Student: The target is a HIRAN domain-containing protein.

Target sequence: MKLHCKRKEAPLQLTEPERYVTITGFQHYYGAQPFKIGQLIRCCKQPDNPYDADAICCSLPPIGTVGYLANSPQTVAGGTMSAGHIYDHVPRRFYVRVCFTSFTKIICKVAPGTLAELNREMQEQLAKNDSWDCE

Starting binder sequence: SEERQRELDEFAENATPEEIEAEYKRRVEQYLRMLRNNPEFLRELRKVFPEEDVRRLFRDPETLRRVAQNFYRKMGPRFEELLRRQ

Folding the sequences together gives this model.
């Protein structure tokens, strides 16, 4: 039996390149405040979105939607992939990690790791501290 | 500042993926340097960690970033105020 991890042609430095995206529209929600460096942001495809079939919603529990992946030339930062470009290269649900912010754009990269690992990290980022004083 | 944020808009508009990664790494390093030089953050760390572990932590950027995130959760907005005072 052969593993499907094709070991074959000696790894020719075929590591996955970093995939960057832009979050925009955040001014309509909570502004830039949620987007701290290293913060995981939840992304989910919205195929039924009436305004954009390539819509990928960005959210941060428990506050909900914080923006959308940019999908137009005016909003997509250079060096980042538009929502339409990355659409077929990501699952329905995935995480991005905040790299930095600018006045109109939030620059992120797709977070590596399994969904289970990233779910756990996000919960740690969101956990309240109040229990340590009340035990 | 708003002016610096607008300059970052122009940077982002024309950046390559390599330039984005370099800017991210630069900002992470600036953040870690600010943490390492902040007396209030050091005081908080020493309440939790032995001095040897504090020194080891400052040589491990990834771990330091995660520890700082834990302090952010603990202190909330006051953590940002603490960092700004330096």
């Amino acid at each position: 039996m052969k593993l499907h991890c094709k070991r074959k042609e000696a790894p020719l430095q075929l590591t996955e390149p970093e995939r960057y995206v832009t979050i925009t529209g955040f001014q309509h929600y909570y502004g830039a405040q949620p987007f701290k460096i290293g913060q995981l942001i939840r992304c989910c495809k919205q195929p039924d979105n009436p305004y954009d079939a390539d819509a990928i919603c960005c959210s941060l529990p428990p506050i909900g939607t914080v923006g959308y992946l940019a999908n137009s030339p005016q909003t997509v930062a250079g060096g980042t992939m538009s929502a339409g470009h990355i659409y077929d290269h990501v699952p329905r649900r995935f995480y991005v990690r905040v790299c930095f912010t600018s006045f109109t754009k939030i620059i992120c990269k797709v977070a590596p790791g399994t969904l289970a690992e990233l779910n756990r990290e996000m919960q740690e980022q969101l956990a309240k501290n109040d229990s340590w004083d009340c035990e | 500042s708003e002016e610096r944020q607008r300059e970052l808009d122009e940077f982002a508009e024309n950046a390559t993926p390599e330039e984005i990664e370099a800017e991210y790494k630069r900002r992470v390093e600036q953040y870690l340097r600010m943490l390492r030089n902040n007396p209030e953050f050091l005081r908080e760390l020493r309440k939790v960690f032995p001095e040897e572990d504090v020194r080891r932590l400052f040589r491990d950027p990834e771990t330091l970033r995660r520890v700082a995130q834990n302090f952010y959760r603990k202190m909330g907005p006051r953590f940002e105020e603490l960092l700004r005072r330096q």

Tutor: All structures and binding effects here are predictions, so they may be mistaken.

Student: What happens if the binder's glutamine 5 goes to glutamate, glutamate 19 to glutamine and arginine 73 to phenylalanine?

Tutor: This mutant underperforms in silico, so the starting design remains our reference, the best so far and the basis for the next mutant. Binder Gln5, in helix 1, lies against target Ser102 and Phe103. Binder Arg73, in helix 5, touches target Gln125 and hydrogen-bonds to the backbone of Ala127, while binder Glu19 has no steady partner. The mutant cannot be placed reliably on the target, leaving the cause open.

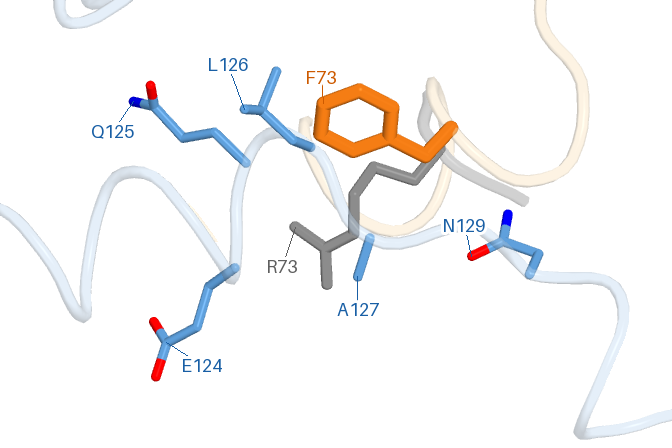
Arginine 73 to phenylalanine, overlaid on the reference pose near target Gln125 and Ala127, with the old side chain gray, the new one orange and target residues blue. Throughout, dashed lines are the polar contacts of just the one model drawn; the discussion ignores those that don't recur across predictions.

Student: What about glutamate 21 to alanine, arginine 65 to glycine and glutamine 69 to phenylalanine?

Tutor: These are predicted to impair binding severely. Binder Glu21, in helix 2, hydrogen-bonds to target Tyr20 and forms a salt bridge with Lys109, and alanine can do neither. In binder helix 5, Gln69 only grazes the target, and Arg65 sits near the like-charged target Arg97. Glycine removes that repulsion but may weaken the helix. No dependable pose emerges to check either idea.

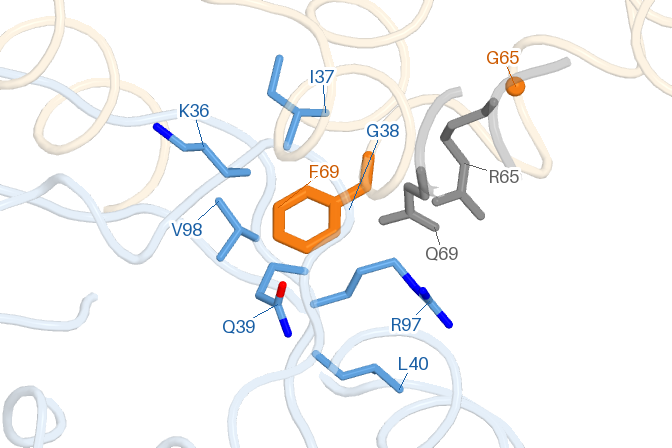
Glutamine 69 to phenylalanine and arginine 65 to glycine, overlaid on the reference pose near target Ile37, Gln39 and Arg97.

Student: And arginine 27 to glutamine with tyrosine 72 to arginine?

Tutor: The pair is predicted to improve binding, and both mutations enter the reference. In binder helix 2, Arg27 rested on target Ile37 and Phe100, and glutamine keeps only Phe100. Binder position 72 just brushes target Lys36 before and after. These contacts don't explain the gain.

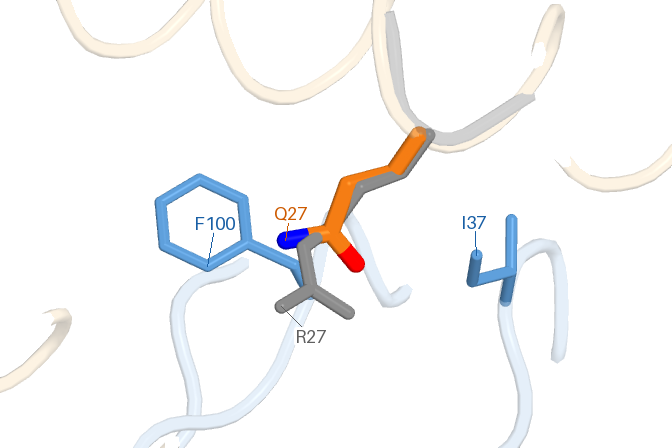
Arginine 27 to glutamine, beside target Ile37 and Phe100.

Student: How do glutamine 5 to asparagine, alanine 12 to isoleucine and alanine 15 to leucine fare?

Tutor: They underperform badly in silico, with no reliable pose. In the reference, binder Gln5 hydrogen-bonds along the target stretch from Thr101 to Phe103, which the shorter asparagine may struggle to reach. Binder Ala12 and Ala15 bond backbone to backbone with target Gly78 and Gly79, respectively. Such a close approach may leave little room for bulky side chains.

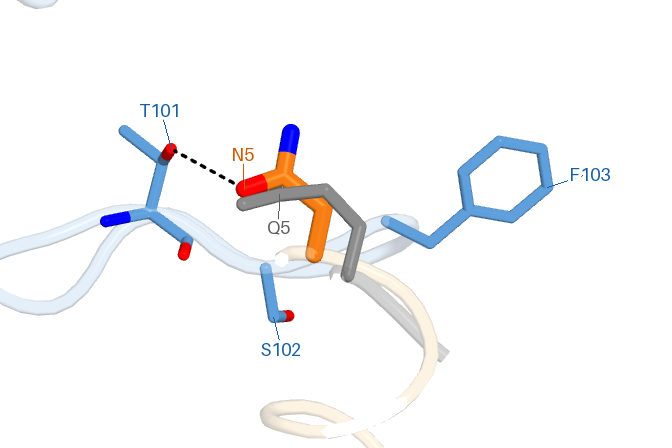
Glutamine 5 to asparagine, with target Thr101, Ser102 and Phe103.

Student: What comes of aspartate 9 to glycine and alanine 15 to asparagine?

Tutor: Binding is predicted to be greatly impaired, and the placement is uncertain. Binder Asp9 hydrogen-bonds to target Ser102 and Thr104 and to the backbone of Phe103 and Thr104. A carboxylate suits this loop's hydroxyls and backbone amides, so losing it is probably costly. Asparagine could also disturb the binder loop beside target Gly79.

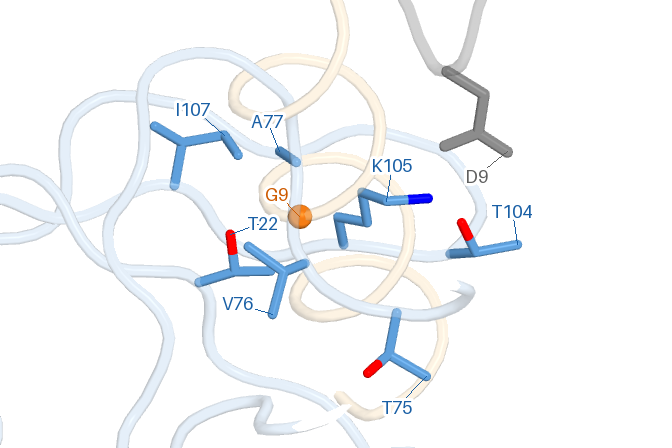
Aspartate 9 to glycine, overlaid on the reference pose near target Thr104 and Lys105.

Student: Suppose we take glutamate 23 to leucine and glutamine 69 to arginine.

Tutor: That mutant underperforms by a wide margin in silico. In the reference, binder Glu23 leans on target Phe100, and binder Gln69 on target Gln125. Leucine might seem a natural partner for an aromatic ring, but without a trustworthy pose, neither mutation can be singled out.

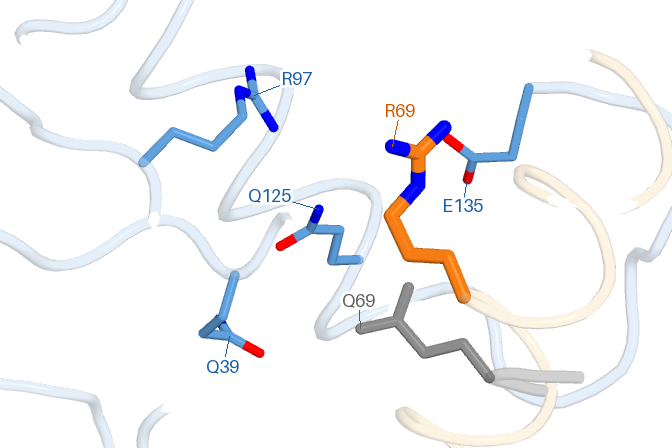
Glutamine 69 to arginine, near target Gln39, Arg97 and Gln125.

Student: What about glutamate 2 to asparagine and leucine 8 to proline?

Tutor: They are predicted to impair binding sharply. Binder Glu2 touches target Phe103, and binder Leu8 touches target Ser102. Proline lacks the amide hydrogen that helical bonding needs, so it may distort helix 1, although the new contacts are unresolved.

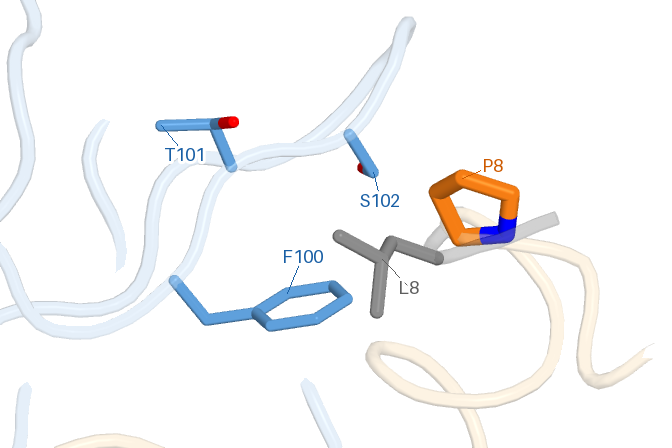
Leucine 8 to proline, beside target Phe100, Thr101 and Ser102.

Student: And alanine 15 to glutamine with glutamate 23 to glutamine?

Tutor: In silico, this pair underperforms heavily and finds no convincing pose. One mutation enlarges the binder loop residue bonded to target Gly79. The other keeps roughly the same shape against target Phe100 but removes a negative charge. Either crowding or the altered charge could be responsible.

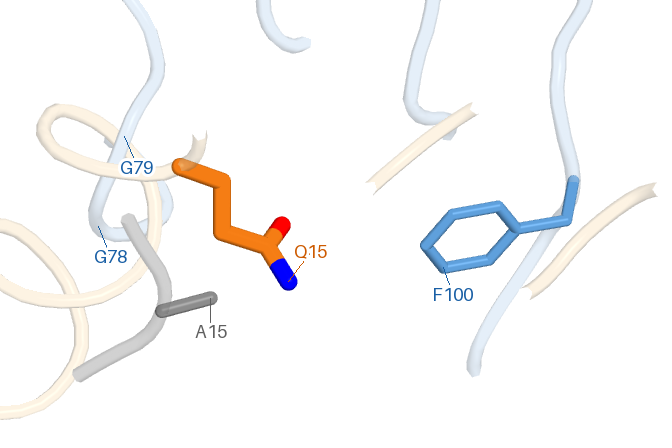
Alanine 15 to glutamine, overlaid on the reference pose near target Gly78, Gly79 and Phe100.

Student: How about lysine 25 to glutamate, arginine 73 to phenylalanine and lysine 74 to arginine?

Tutor: The combination is predicted to impair binding. Binder position 73 gives up a hydrogen bond to the backbone of target Glu124 and contact with Ala127, settling against Gln39 and Asn129. Binder position 74 leaves target Trp132 for Lys128 and a backbone hydrogen bond with Asn129. Binder position 25 has no steady contact either way. The new contacts may not repay those lost.

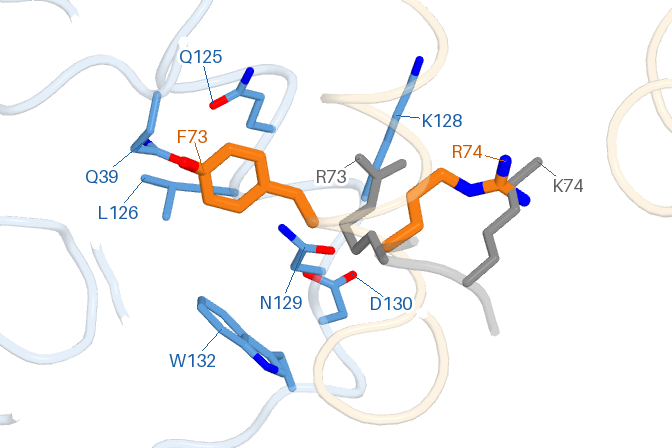
Arginine 73 to phenylalanine and lysine 74 to arginine, among target Gln39, Lys128, Asn129 and Trp132.

Student: What do leucine 8 to methionine and glutamate 23 to lysine do?

Tutor: They underperform greatly in silico, leaving the pose undetermined. Methionine puts a more flexible side chain by target Ser102, and lysine reverses the charge by target Phe100. Leucine, glutamine and lysine at binder position 23 have all accompanied large setbacks, suggesting that glutamate matters, though none appears alone.

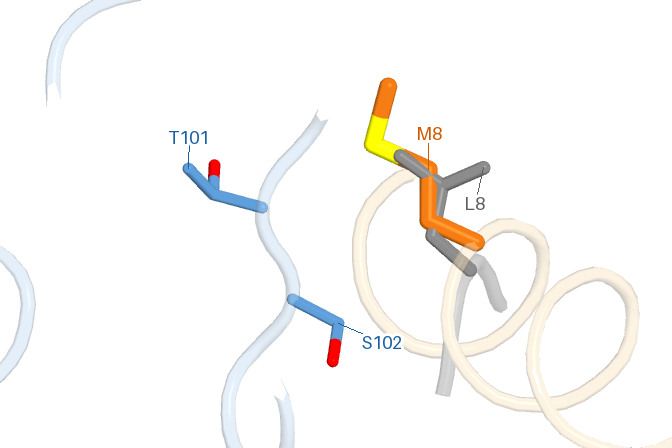
Leucine 8 to methionine, with target Thr101 and Ser102.

Student: And arginine 6 to glutamine with glutamine 27 to methionine?

Tutor: This mutant is predicted to impair binding strongly. Binder Arg6 lies against target Phe103, and arginine's long, flat-ended side chain generally suits aromatic rings. Binder Gln27 meets target Phe100, and methionine would remove its polar tip. Either loss might matter, but there is no reliable pose to inspect.

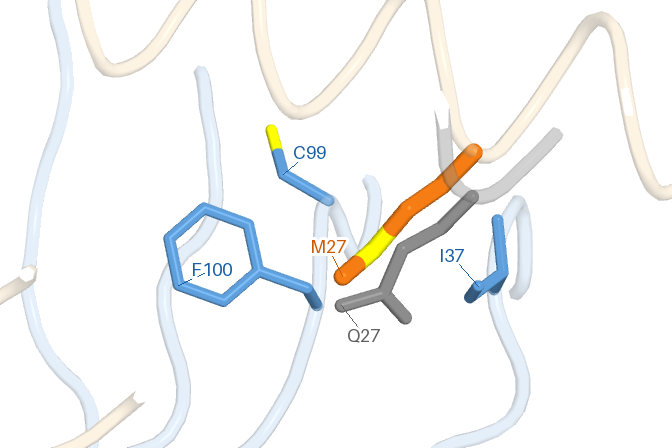
Glutamine 27 to methionine, near target Ile37, Cys99 and Phe100.

Student: What of glutamine 5 to glutamate, aspartate 9 to arginine and alanine 12 to leucine?

Tutor: The trio underperforms severely in silico and cannot be positioned with confidence. Arginine is long and positive, so it is unlikely to reproduce binder Asp9's hydrogen bonds around target Thr104. Glutamate lacks the hydrogen-bond donor of binder Gln5's side chain, and leucine adds bulk near target Gly78. All three could contribute.

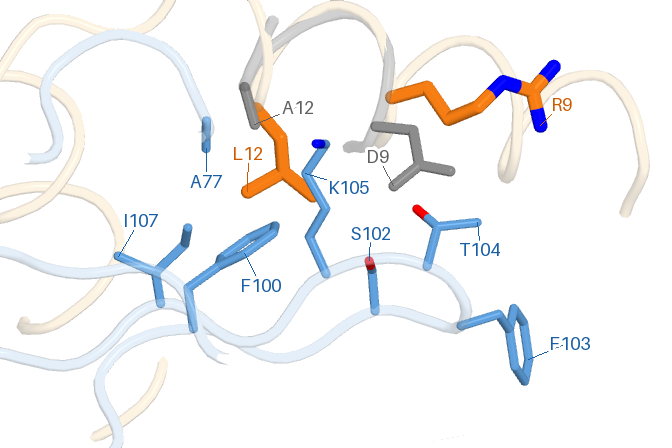
Alanine 12 to leucine and aspartate 9 to arginine, near target Phe100, Ser102, Phe103 and Thr104.

Student: What happens with alanine 12 to threonine and arginine 73 to phenylalanine?

Tutor: This mutant outperforms the reference in silico and replaces it. Binder Thr12 keeps the backbone bond to target Gly78 and also reaches Phe100. Binder Phe73 trades target Glu124 and Ala127 for Gln39, Gln125 and Asn129. Elsewhere, binder Glu21 and Tyr24 gain packing against target Tyr20 and Phe100, respectively, while binder Glu13, Pro17 and Ile20 lose their respective contacts with target Gly78, Tyr20 and Ile107.

Phenylalanine 73 also appears in two underperforming mutants, so the compact threonine is a tempting explanation. Those mutants carry other changes, however, so the credit stays with the pair.

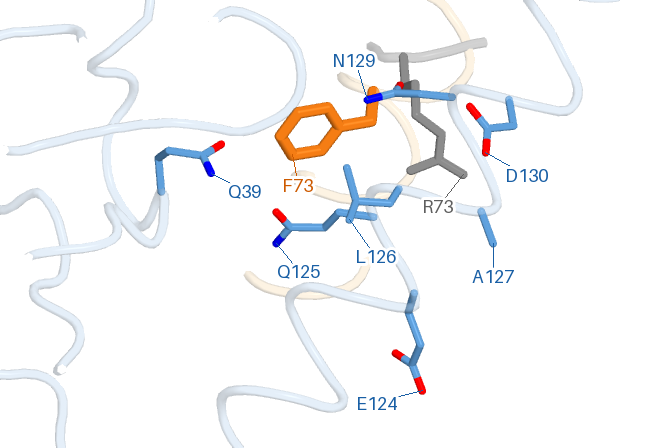
Arginine 73 to phenylalanine, among target Gln39, Glu124, Gln125 and Asn129.

Student: How about arginine 6 to phenylalanine and tyrosine 24 to tryptophan?

Tutor: Together they are predicted to impair binding greatly. Binder position 6 still touches target Phe103. Binder Tyr24 spanned target Ile37, Cys99, Phe100 and Lys109, whereas tryptophan retains only Cys99 and Lys109. The binder shifts, its Leu8 gaining target Phe100 and its Phe73 losing target Gln39. The larger ring may fit this site poorly.

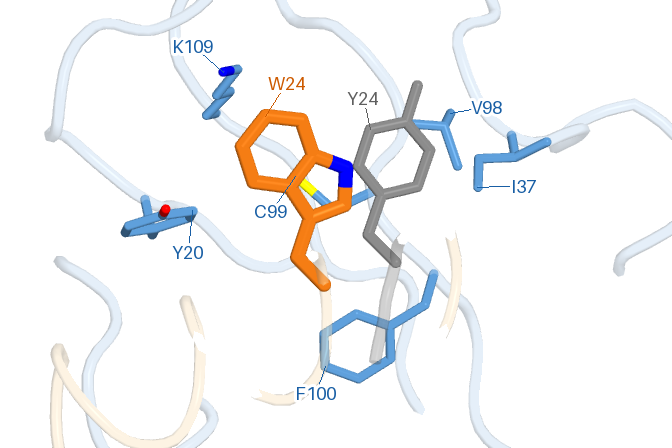
Tyrosine 24 to tryptophan, with target Ile37, Cys99, Phe100 and Lys109.

Student: And aspartate 9 to serine with tyrosine 24 to arginine?

Tutor: That pair falls far below the reference in silico, with no credible pose. Serine can hydrogen-bond, but being shorter and uncharged, it probably cannot match aspartate at the target's Ser102 to Thr104 loop. Arginine replaces an aromatic ring with a positive charge that target Lys109 might repel.

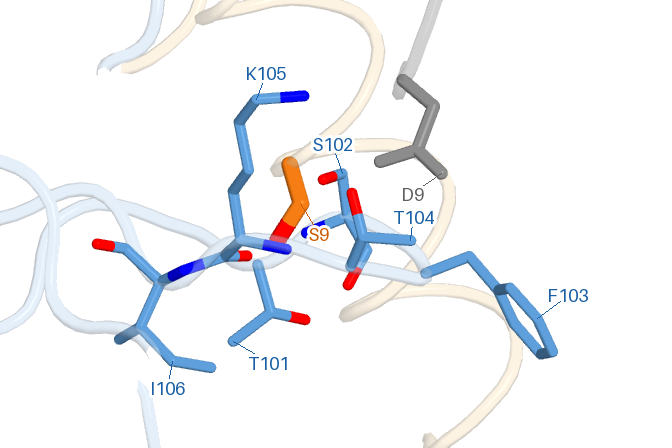
Aspartate 9 to serine, overlaid on the reference pose near target Ser102, Phe103 and Thr104.

Student: What about proline 17 to arginine, arginine 65 to leucine and glutamine 69 to asparagine?

Tutor: These are predicted to improve binding, and all three join the reference. In binder helix 2, Arg17 keeps proline's contact with target Gly79 and adds Tyr20. Binder Leu65 has no steady partner but removes the positive charge near target Arg97, and unlike the earlier glycine, it favors a helix. Binder Asn69 only skims target Gly78's more distant counterpart Gly38, where glutamine packed. The pose shifts, and binder Phe73 loses target Gln39. Added packing and reduced repulsion are both plausible contributors.

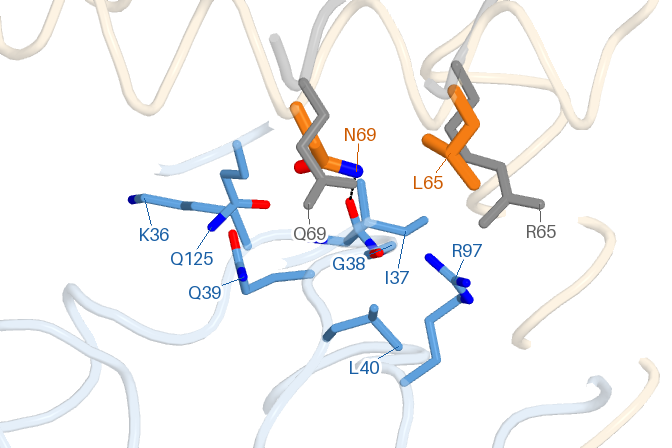
Glutamine 69 to asparagine and arginine 65 to leucine, near target Gly38, Gln39 and Arg97.

Student: How do arginine 66 to glutamine and phenylalanine 73 to leucine fare?

Tutor: They underperform in silico. Binder Arg66, in helix 5, forms a salt bridge with target Glu121, whereas neutral glutamine hardly reaches Glu121 or Arg97. Binder position 73 moves from target Leu126 to Gln125. The lost charge pair is a likely cost, though the smaller leucine may share responsibility.

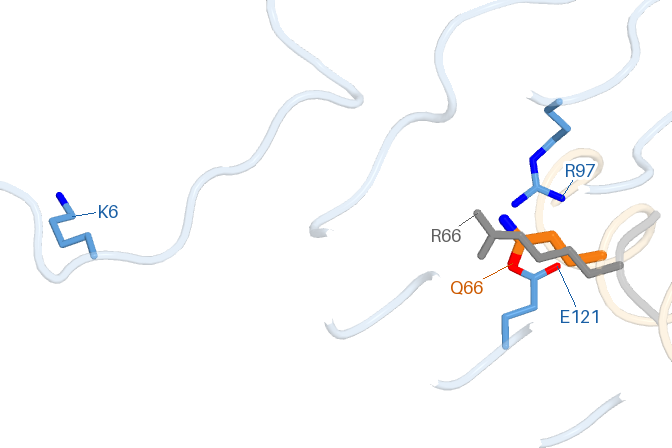
Arginine 66 to glutamine, with target Lys6, Arg97 and Glu121.

Student: And glutamine 5 to glutamate, glutamate 23 to glutamine and tyrosine 31 to aspartate?

Tutor: This set is predicted to impair binding severely. Binder Glu5 still touches target Phe103 but lacks glutamine's hydrogen bonds to the backbone of Thr101 and Phe103. Binder position 23 stays on target Phe100. In helix 2, binder Tyr31 rested against target Ile37, a hydrophobic residue that the short, charged aspartate scarcely meets. The binder shifts, and its Glu2, Arg6 and Asp9 all stop packing against target Phe103. New contacts with target Phe100, Lys105 and Ile107 apparently don't compensate.

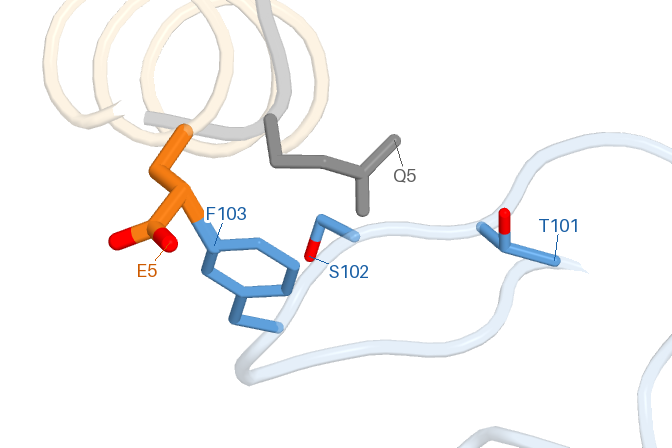
Glutamine 5 to glutamate, beside target Thr101, Ser102 and Phe103.

Student: Which design comes out best overall?

Tutor: The current reference, which far outperforms the start in silico and has a confidently predicted interface. It carries alanine 12 to threonine, proline 17 to arginine, arginine 27 to glutamine, arginine 65 to leucine, glutamine 69 to asparagine, tyrosine 72 to arginine and arginine 73 to phenylalanine.

Final binder sequence: SEERQRELDEFTENATREEIEAEYKRQVEQYLRMLRNNPEFLRELRKVFPEEDVRRLFRDPETLLRVANNFRFKMGPRFEELLRRQ

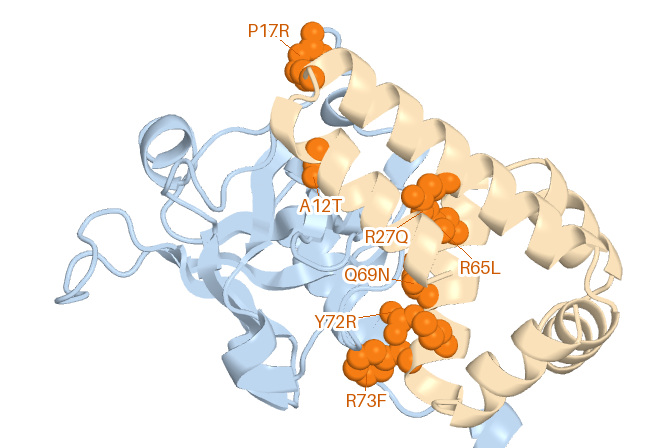
The whole final complex, with the target pale blue, the binder pale orange and side chains that differ from the start as orange spheres.

Student: So what does this target want from a binder?

Tutor: Since the mutations come in groups, preferences at single positions are inferences. At the target's Thr101 to Thr104 stretch, the predictions favor hydrogen bonds from an amide at binder position 5 and a short carboxylate at 9, with binder Glu2, Arg6 and Leu8 packed alongside. They favor compact residues, binder Thr12 and Ala15, where the backbone meets target Gly78 and Gly79.

Along helix 2, they favor surrounding target Phe100 with binder Ile20, Glu23, Tyr24 and Gln27, covering target Tyr20 with binder Arg17 and Glu21, and keeping the aromatic binder Tyr31 on target Ile37. In helix 5, they favor positive Arg66 opposite target Glu121 and a neutral helix former at 65, with binder Arg72 and Phe73 against target Lys36 and Leu126.

In the binder, the predictions argue against replacing Gln5, Asp9, Glu23 or Tyr24, putting large side chains at 12 or 15, and introducing proline or glycine into the contacting helices.